Reading a Nanobody Interface, One Replacement at a Time

The target is an ABM domain-containing protein from Paenibacillus, and the sequence shown may be only one domain of it. The binder is a nanobody, a small single-domain antibody that grips mainly with its loops. Every structure and outcome below is computed by a prediction model, and none has been tested at the bench.

Target sequence: MKLCMEVVSYRLKQEVSTETFMGHVNQLQKALNEVTGFVKREVFFNTEKGVWVEIVEWESPEAAKQGEAKIMQETFMVEAMALIDESTIQMHMVKQVV

Starting binder sequence: QVQLQESGGGLVQAGESLRLSCAASGGTLSNYAMGWFRQAPGKEREFVASISRIGGNTYAMDFVKGRFTISRDNSKNTLYLQMNSLKPEDTAVYYCAALDFLFWLEDDDLYDYWGQGTQVTVSS

Computed backbone of the complex, before any changes:
């Protein structure tokens, strides 16, 4: 049973292009691949609604907390977060049931 | 290091309301995800409600959903728990806690800073 999956949705700030943001998406993927306890990440984009959805699996809630702490020290991550409309962020910590 | 102090607890009748406050000093609440936990006598501490650091998203456990509302006033550096329609089973010591994470977690062992707690007693 997988106990720690993050499902996150958000929109970018109005002036931010998808091309610009994809660079940050890819940088984060490279960094996550080196984080202890990271399992996998899938990133989705709905072009009609301008909504991004990320599904991130961690080995445990502790791994998620420690991994985020490491990632948020990175300049590129601070820059990426500045491109997101924070008021649109939704997050759910979920368990896989099937 | 943030220091947290709860207040607003007391003795109330079933069906009444209370608002708990959690004042922060030595740090800024908006830098943390925040949670409320409770512990009844003889039971383990349990997660009640949370507000994320980013986005302001709130979550409440099903046993309090619709009755309890978590909120944060950054100008006062204070977290709140509005508790409506109180029941005897809500009797517990209530703790606020801060989590250095963008989002909330239910596991109390992962929270970094804790208040000392405030007693809520609901008589039938």
């Amino acid at each position: 049973m997988k106990l720690c999956m993050e499902v996150v949705s958000y929109r970018l700030k109005q002036e931010v292009s998808t091309e610009t943001f994809m660079g940050h998406v890819n940088q984060l993927q490279k960094a996550l691949n080196e984080v202890t306890g990271f399992v996998k990440r899938e990133v989705f984009f709905n072009t009609e609604k301008g909504v991004w959805v990320e599904i991130v699996e961690w080995e445990s809630p502790e791994a998620a907390k420690q991994g985020e702490a490491k990632i948020m020290q990175e300049t590129f991550m601070v820059e990426a977060m500045a491109l997101i409309d924070e008021s649109t962020i939704q997050m759910h910590m979920v368990k896989q049931v099937v | 290091q943030v220091q947290l102090q709860e207040s607003g607890g007391g003795l109330v009748q079933a069906g009444e309301s209370l608002r708990l406050s959690c004042a922060a000093s030595g740090g800024t609440l908006s830098n943390y995800a925040m949670g409320w936990f409770r512990q009844a006598p003889g039971k383990e501490r349990e997660f009640v409600a949370s507000i994320s650091r980013i986005g302001g998203n709130t979550y409440a456990m099903d046993f309090v959903k619709g009755r309890f509302t978590i909120s944060r006033d950054n100008s006062k550096n204070t977290l709140y728990l509005q508790m409506n329609s109180l029941k005897p089973e809500d009797t517990a010591v209530y703790y606020c806690a801060a989590l250095d994470f963008l989002f909330w977690l239910e596991d109390d062992d992962l929270y970094d800073y804790w208040g000392q707690g405030t007693q809520v007693t609901v008589s039938s």

Residues are numbered sequentially along each chain, not by an antibody scheme. In the starting model, two binder loops do the work. From CDR2, Ile54 rests against the target's Glu86 and Ile89, while Asn57 hydrogen-bonds to Gln90 and to the backbone of Ile89. The long CDR3 covers more ground. Its Leu99 and Phe101 lie along the target helix that carries Ala64, Lys65 and Glu68, and Leu102 meets Glu68 both by contact and through a backbone hydrogen bond. Phe103 reaches Ile89 and Met91, Leu110 sits by Pro61 and Glu62 with a backbone hydrogen bond to Lys65, and Asp112 forms a salt bridge with Lys65.

The first trial makes two replacements in the binder: isoleucine 54 to arginine, in CDR2, and aspartate 112 to glutamate, in CDR3. Ile54 touches the target's Glu86 and Ile89; Asp112 pairs with Lys65. What happens when one greasy contact becomes charged and one acid becomes longer?

The predicted effect is strongly negative, and the starting design remains the best design so far. The model no longer settles on a binding pose it trusts, so there are no new contacts to interpret. Both replacements came together, so neither can be blamed alone.

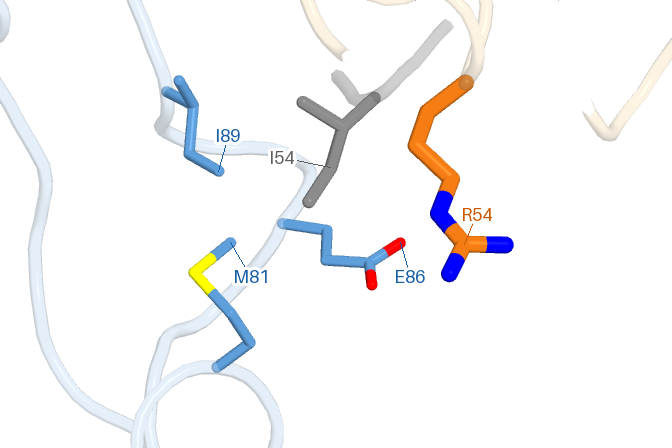
Close-up of isoleucine 54 to arginine, laid onto the earlier design's pose, with the old side chain gray, the new one orange, and the target's Met81, Glu86 and Ile89 blue. The close-ups each come from a single predicted structure, whose polar contacts are dashed; the discussion ignores those that don't recur across predictions.

The next trial is a single replacement in CDR3, aspartate 109 to histidine. Asp109 has no steady contact with the target, though Glu62 is nearby. Does histidine find something to do here?

The predicted effect is positive, and histidine 109 is carried forward. His109 now hydrogen-bonds to the target's Glu62. A likely reason is charge: an aspartate would tend to repel a glutamate, whereas histidine can bond with it.

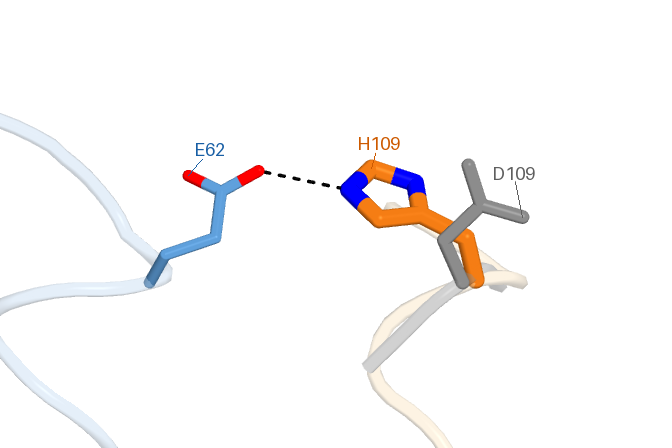
Close-up of aspartate 109 to histidine, with the target's Glu62.

Now consider aspartate 112 to serine, again in CDR3. Asp112 holds the salt bridge to the target's Lys65. Can a small, neutral, polar side chain stand in for it?

The predicted effect is strongly negative, and the best design so far is unchanged. Once more the model gives no binding pose it trusts. Serine has no negative charge to offer Lys65, and losing that attraction is the probable cause.

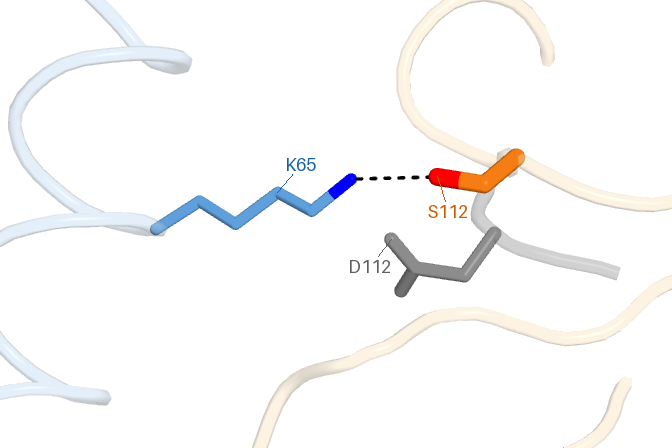
Close-up of aspartate 112 to serine, with the target's Lys65.

Next, two replacements are made together: isoleucine 54 to valine and leucine 102 to lysine. Ile54 lies against the target's Glu86 and Ile89. Leu102 touches Glu68 and hydrogen-bonds to it through its backbone. With acids on this part of the target, does a positive charge at 102 help?

The predicted effect is negative, so neither replacement is kept. Lys102 does form salt bridges with Glu6 and Glu68, keeps the backbone hydrogen bond, and reaches Met91; the binder's Arg53 also pairs with Glu68. Yet Val54 touches only Ile89, Phe103 leaves Ile89 for His92 and Met93, and the hydrogen bonds from His109 to Glu62 and from Leu110 to Lys65 disappear. The new charge pairs may not repay those losses, though the trial cannot separate the two replacements.

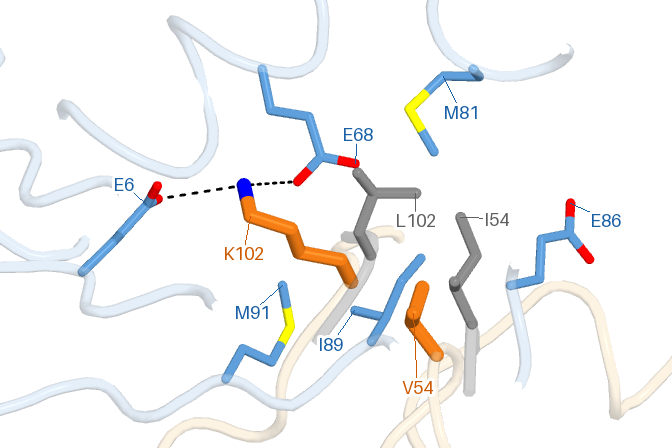
Close-up of leucine 102 to lysine and isoleucine 54 to valine, with the target's Glu6, Glu68, Met81, Glu86, Ile89 and Met91.

What if position 102 takes the other common positive side chain, leucine 102 to arginine, with Ile54 left alone? The old leucine has the same contact and backbone hydrogen bond with the target's Glu68.

The predicted effect is strongly negative, and the best design so far stands. Arg102 forms salt bridges with Glu6 and Glu68, keeps the backbone bond, and touches Met91. Elsewhere, Arg53 pairs with Glu68, Phe103 shifts from Ile89 to Met93, and Leu105 meets Pro61, but Ile54 loses Glu86 and His109 loses its bond to Glu62. One plausible reading is that a large charged side chain fits poorly where leucine sat, even with acids in reach.

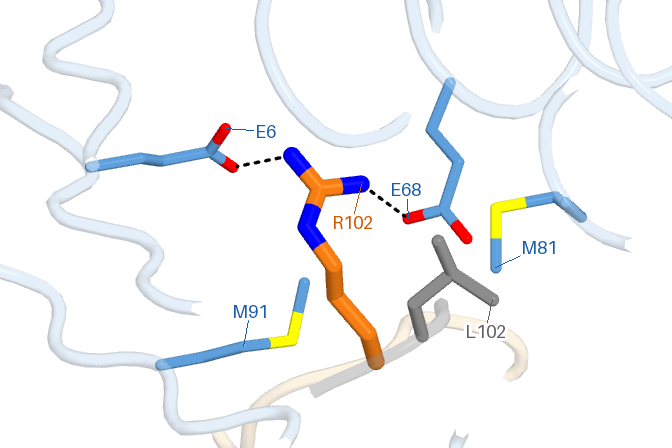
Close-up of leucine 102 to arginine, with the target's Glu6, Glu68, Met81 and Met91.

Further along CDR3, the trial is aspartate 107 to methionine. Asp107 only grazes the target's Pro61. Would a longer, greasy side chain make better use of that neighbor?

The predicted effect is negative, and Asp107 stays. Met107 does gain a fuller contact with Pro61, so the contacts do not explain the result.

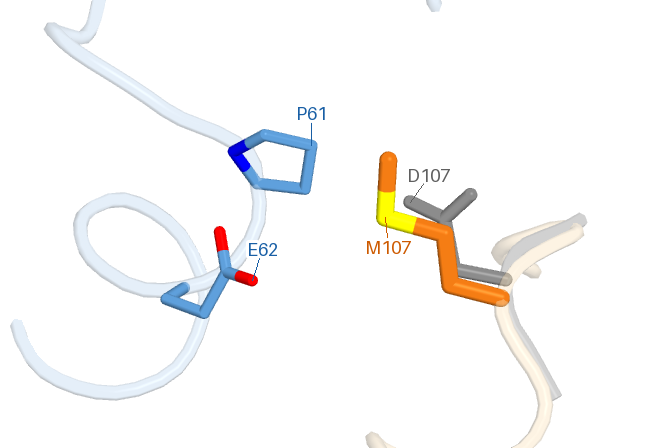
Close-up of aspartate 107 to methionine, with the target's Pro61 and Glu62.

Two neighbors change in the next trial: aspartate 100 to glutamate and phenylalanine 101 to valine. Asp100 is only marginally in touch with the target's Lys65, while Phe101 lies across Ala64, Lys65 and Glu68. How much does the aromatic ring matter?

The predicted effect is strongly negative, and both replacements are dropped. Val101 still meets Lys65 and Glu68 but no longer Ala64, and Glu100 has no steady contact. Valine is smaller and lacks the ring, which may leave the helix less well covered, but the paired change at 100 keeps that from being certain.

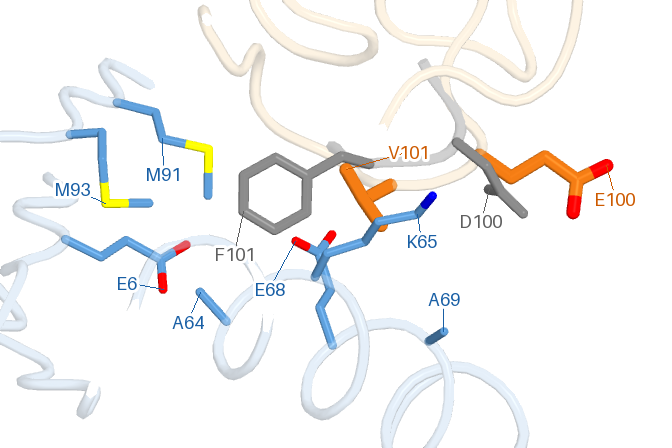
Close-up of phenylalanine 101 to valine and aspartate 100 to glutamate, with the target's Glu6, Ala64, Lys65, Glu68, Ala69, Met91 and Met93.

Back at position 102, the trial is leucine 102 to tyrosine. The leucine still touches the target's Glu68 and bonds to it through its backbone. Can an aromatic side chain with a polar tip do as well?

The predicted effect is strongly negative, leaving the best design so far in place. Tyr102 touches Met72 and Met91 instead, giving up both its contact and its backbone hydrogen bond with Glu68, while Phe103 moves from Ile89 to Met93. The bulkier ring probably cannot sit as leucine does.

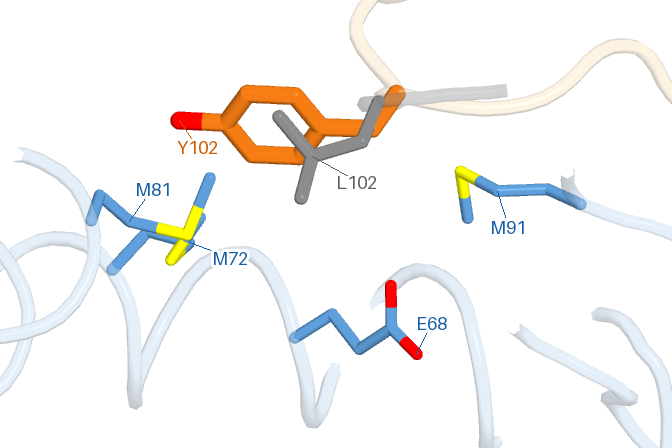
Close-up of leucine 102 to tyrosine, with the target's Glu68, Met72, Met81 and Met91.

A drastic trim follows: phenylalanine 103 to glycine. In the best design so far, Phe103 lies against the target's Val8, Ile89 and Met91. What is left when that whole side chain goes?

The predicted effect is positive, and glycine 103 is carried forward. Gly103 itself only grazes Met91, but its neighbors gain: Phe101 reaches Met93, Leu102 reaches Met72, and Leu105 meets Pro61. Ile54 loses Glu86. Removing a bulky ring may give the rest of the loop room to settle closer.

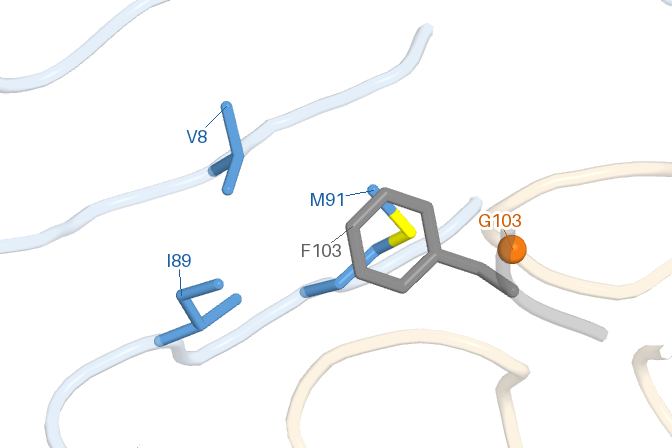
Close-up of phenylalanine 103 to glycine, with the target's Val8, Ile89 and Met91.

Now a pair from separate loops: asparagine 57 to serine in CDR2, and aspartate 107 to glutamate in CDR3. The side chain of Asn57 hydrogen-bonds to the backbone of the target's Ile89 and Met91 and touches Gln90. Asp107 only grazes Pro61. What does a shorter polar group in one loop, with a longer acid in the other, do?

The predicted effect is positive, and both replacements are carried forward. Ser57 bonds to the backbone of Met91 and touches that residue, while Glu107 makes fuller contact with Pro61. Glutamate's extra length may help it reach the proline, but the gain cannot be assigned to either replacement.

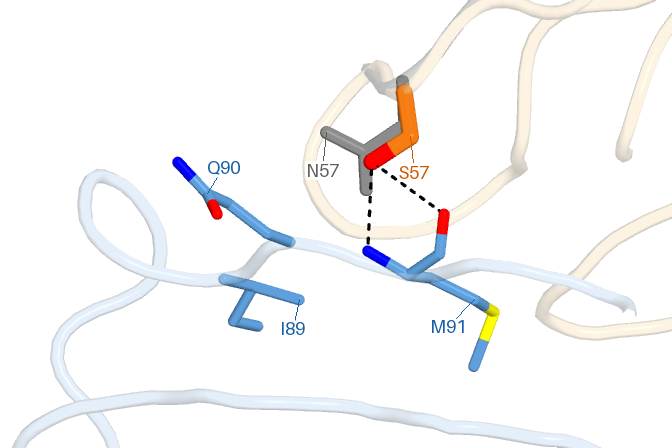
Close-up of asparagine 57 to serine, with the target's Ile89, Gln90 and Met91.

The next trial combines leucine 102 to glycine with leucine 105 to phenylalanine. Leu102 now touches the target's Glu68, Met72 and Met81 besides its backbone bond to Glu68, and Leu105 lies on Pro61. Does a larger side chain at 105 offset a missing one at 102?

The predicted effect is negative, and neither is kept. Gly102 retains only the backbone bond. Phe105 spreads over Pro61, Ala64 and Lys65, and Arg53 pairs with Glu68, but Ile54 loses Met91. The lost greasy contact at 102 is a reasonable suspect, not yet an isolated one.

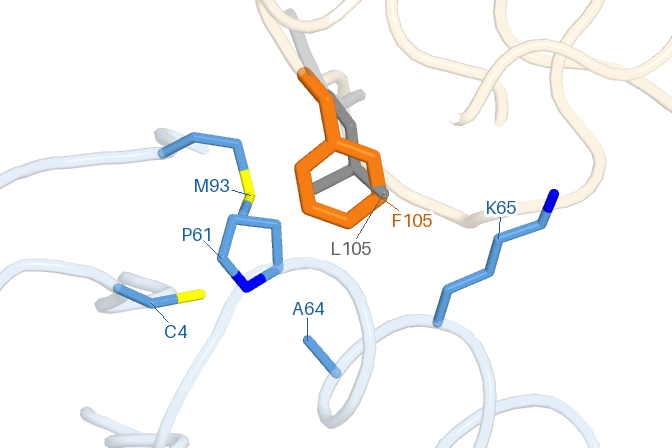
Close-up of leucine 105 to phenylalanine, with the target's Cys4, Pro61, Ala64, Lys65 and Met93.

What if leucine 105 to phenylalanine is instead paired with aspartate 100 to asparagine? Leu105 rests on the target's Pro61, and Asp100 is only marginally near Lys65.

The predicted effect is neutral, so the best design so far does not change. Phe105 touches Pro61 and Lys65, Asn100 remains marginal, and Glu107 lets go of Pro61. The added and lost contacts may roughly cancel.

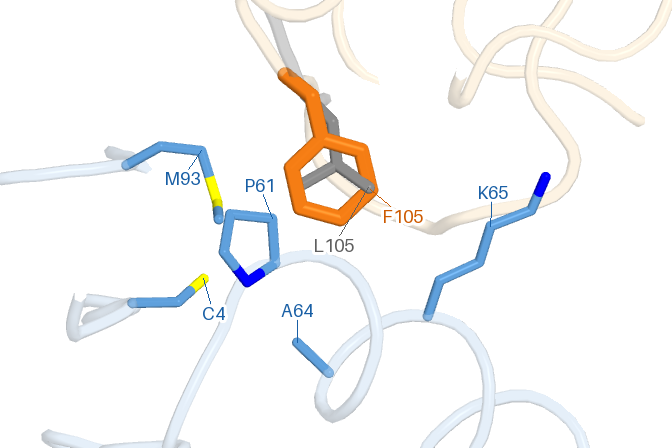
Close-up of leucine 105 to phenylalanine, with the target's Cys4, Pro61, Ala64, Lys65 and Met93.

Leucine 102 to glycine is now tried by itself. The leucine side chain touches the target's Glu68, Met72 and Met81, and its backbone bonds to Glu68. How much of its value lies in the side chain?

A good deal, it seems: the predicted effect is negative, and leucine stays. Gly102 keeps the backbone bond, and Arg53 gains a salt bridge with Glu68, but the side-chain contacts are gone. Losing greasy contact with the methionines is the likely cost.

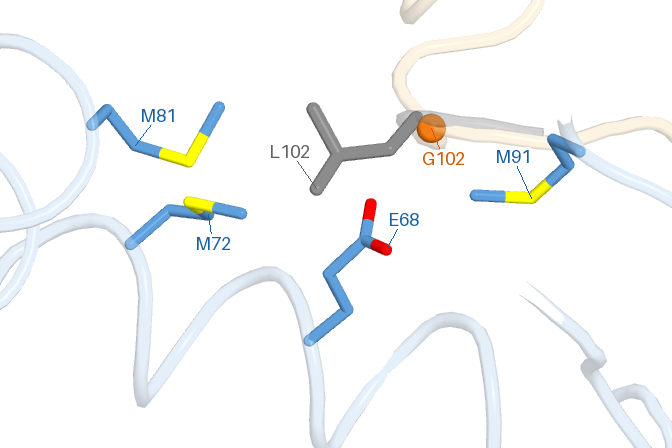
Close-up of leucine 102 to glycine, with the target's Glu68, Met72, Met81 and Met91.

In CDR2, two gentle replacements come together: arginine 53 to lysine and isoleucine 54 to valine. Arg53 only grazes the target's Met72, while Ile54 touches Ile89 and Met91. Do swaps of like for like register?

The predicted effect is neutral, and the best design so far is kept. Val54 holds the same contacts with Ile89 and Met91, and Lys53 has no steady one. Charge at 53 and greasiness at 54 are both preserved, which fits the lack of change.

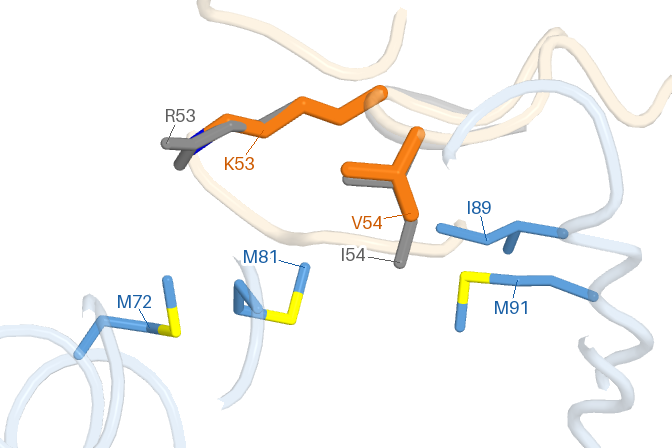
Close-up of isoleucine 54 to valine and arginine 53 to lysine, with the target's Met72, Met81, Ile89 and Met91.

Aspartate 100 to asparagine is next, alone. Asp100 is marginally near the target's Lys65. Does its negative charge count for anything?

Little, by this model: the predicted effect is neutral, and aspartate remains. Asn100 sits in the same marginal relation to Lys65, probably too loosely for charge to matter.

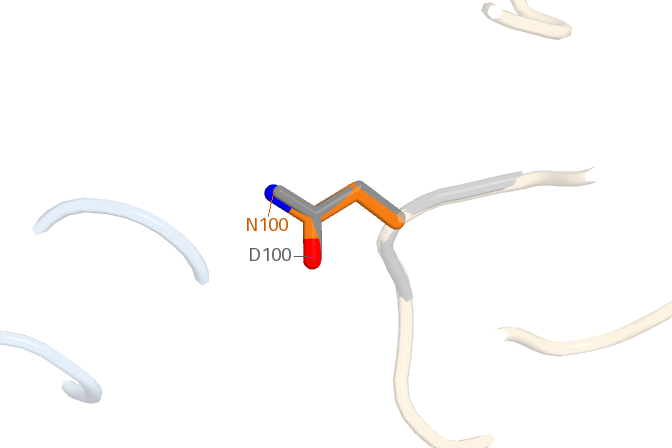
Close-up of aspartate 100 to asparagine, where no target residue is close enough to be drawn.

And leucine 105 to phenylalanine alone? The leucine's partner on the target is Pro61.

Again the predicted effect is neutral, and leucine is retained. Phe105 extends over Pro61, Ala64 and Lys65, but Ile54 loses Met91 and Glu107 loses Pro61. The wider reach of the ring may simply be balanced by what slips elsewhere.

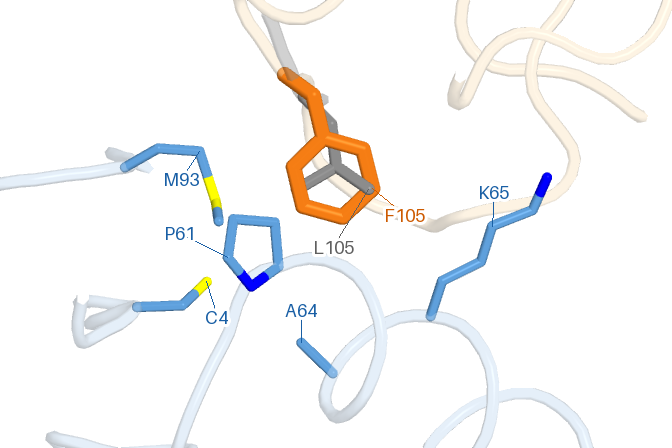
Close-up of leucine 105 to phenylalanine, with the target's Cys4, Pro61, Ala64, Lys65 and Met93.

One more pair: isoleucine 54 to valine with leucine 102 to glycine. Ile54 touches the target's Ile89 and Met91; Leu102 touches Glu68, Met72 and Met81 and has its backbone bond to Glu68. What happens when both greasy side chains shrink?

The predicted effect is negative, and the best design so far holds. Val54 keeps Ile89 but not Met91, and Gly102 keeps only its backbone bond. Less greasy surface against the target is the likely reason, in line with glycine 102 alone.

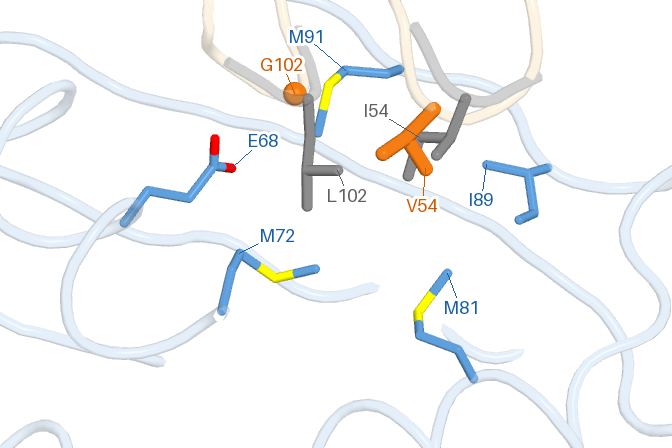
Close-up of leucine 102 to glycine and isoleucine 54 to valine, with the target's Glu68, Met72, Met81, Ile89 and Met91.

The overall best is therefore the design carrying histidine 109, glycine 103, serine 57 and glutamate 107. Compared with the start, its predicted improvement is large, and the model is confident of its pose. Besides the contacts already described, the binder's Trp104 lies against the target's Met91, His92 and Met93.

Final binder sequence: QVQLQESGGGLVQAGESLRLSCAASGGTLSNYAMGWFRQAPGKEREFVASISRIGGSTYAMDFVKGRFTISRDNSKNTLYLQMNSLKPEDTAVYYCAALDFLGWLEEDHLYDYWGQGTQVTVSS

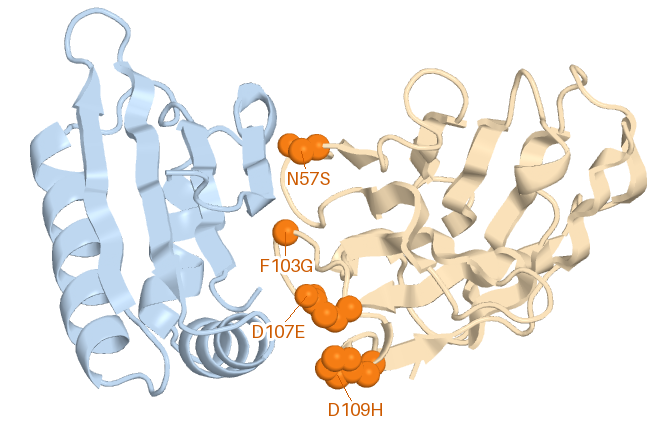
The whole final complex, with the target pale blue, the binder pale orange, and the side chains that differ from the start shown as orange spheres.

What does this target want from a binder? The predictions favor a CDR3 that lies along the helix bearing Lys65 and Glu68. Position 112 needs a negative charge for Lys65: serine fails there, while glutamate was tried only beside another replacement and stays an open question. Position 102 wants leucine, greasy and of middling size; glycine, tyrosine and arginine each do worse alone, and lysine does worse in a pair. Salt bridges to the target's acids do not rescue that spot. Position 101 seems to want a large aromatic, though valine was never tested there alone.

Histidine suits position 109, facing Glu62, and glycine suits 103, where a bulky ring appears to hold its neighbors back. At 107 methionine is disfavored, while glutamate arrived together with serine 57, so their shares of the gain are unknown. In CDR2, position 54 accepts isoleucine or valine against Ile89 and Met91; arginine there is doubtful, having been tried only in a pair. Positions 100 and 105 tolerate the neutral swaps seen here, asparagine and phenylalanine, and offer little leverage. The broader lesson is to avoid judging a replacement by its new contacts alone, and to check what the rest of the loop gives up.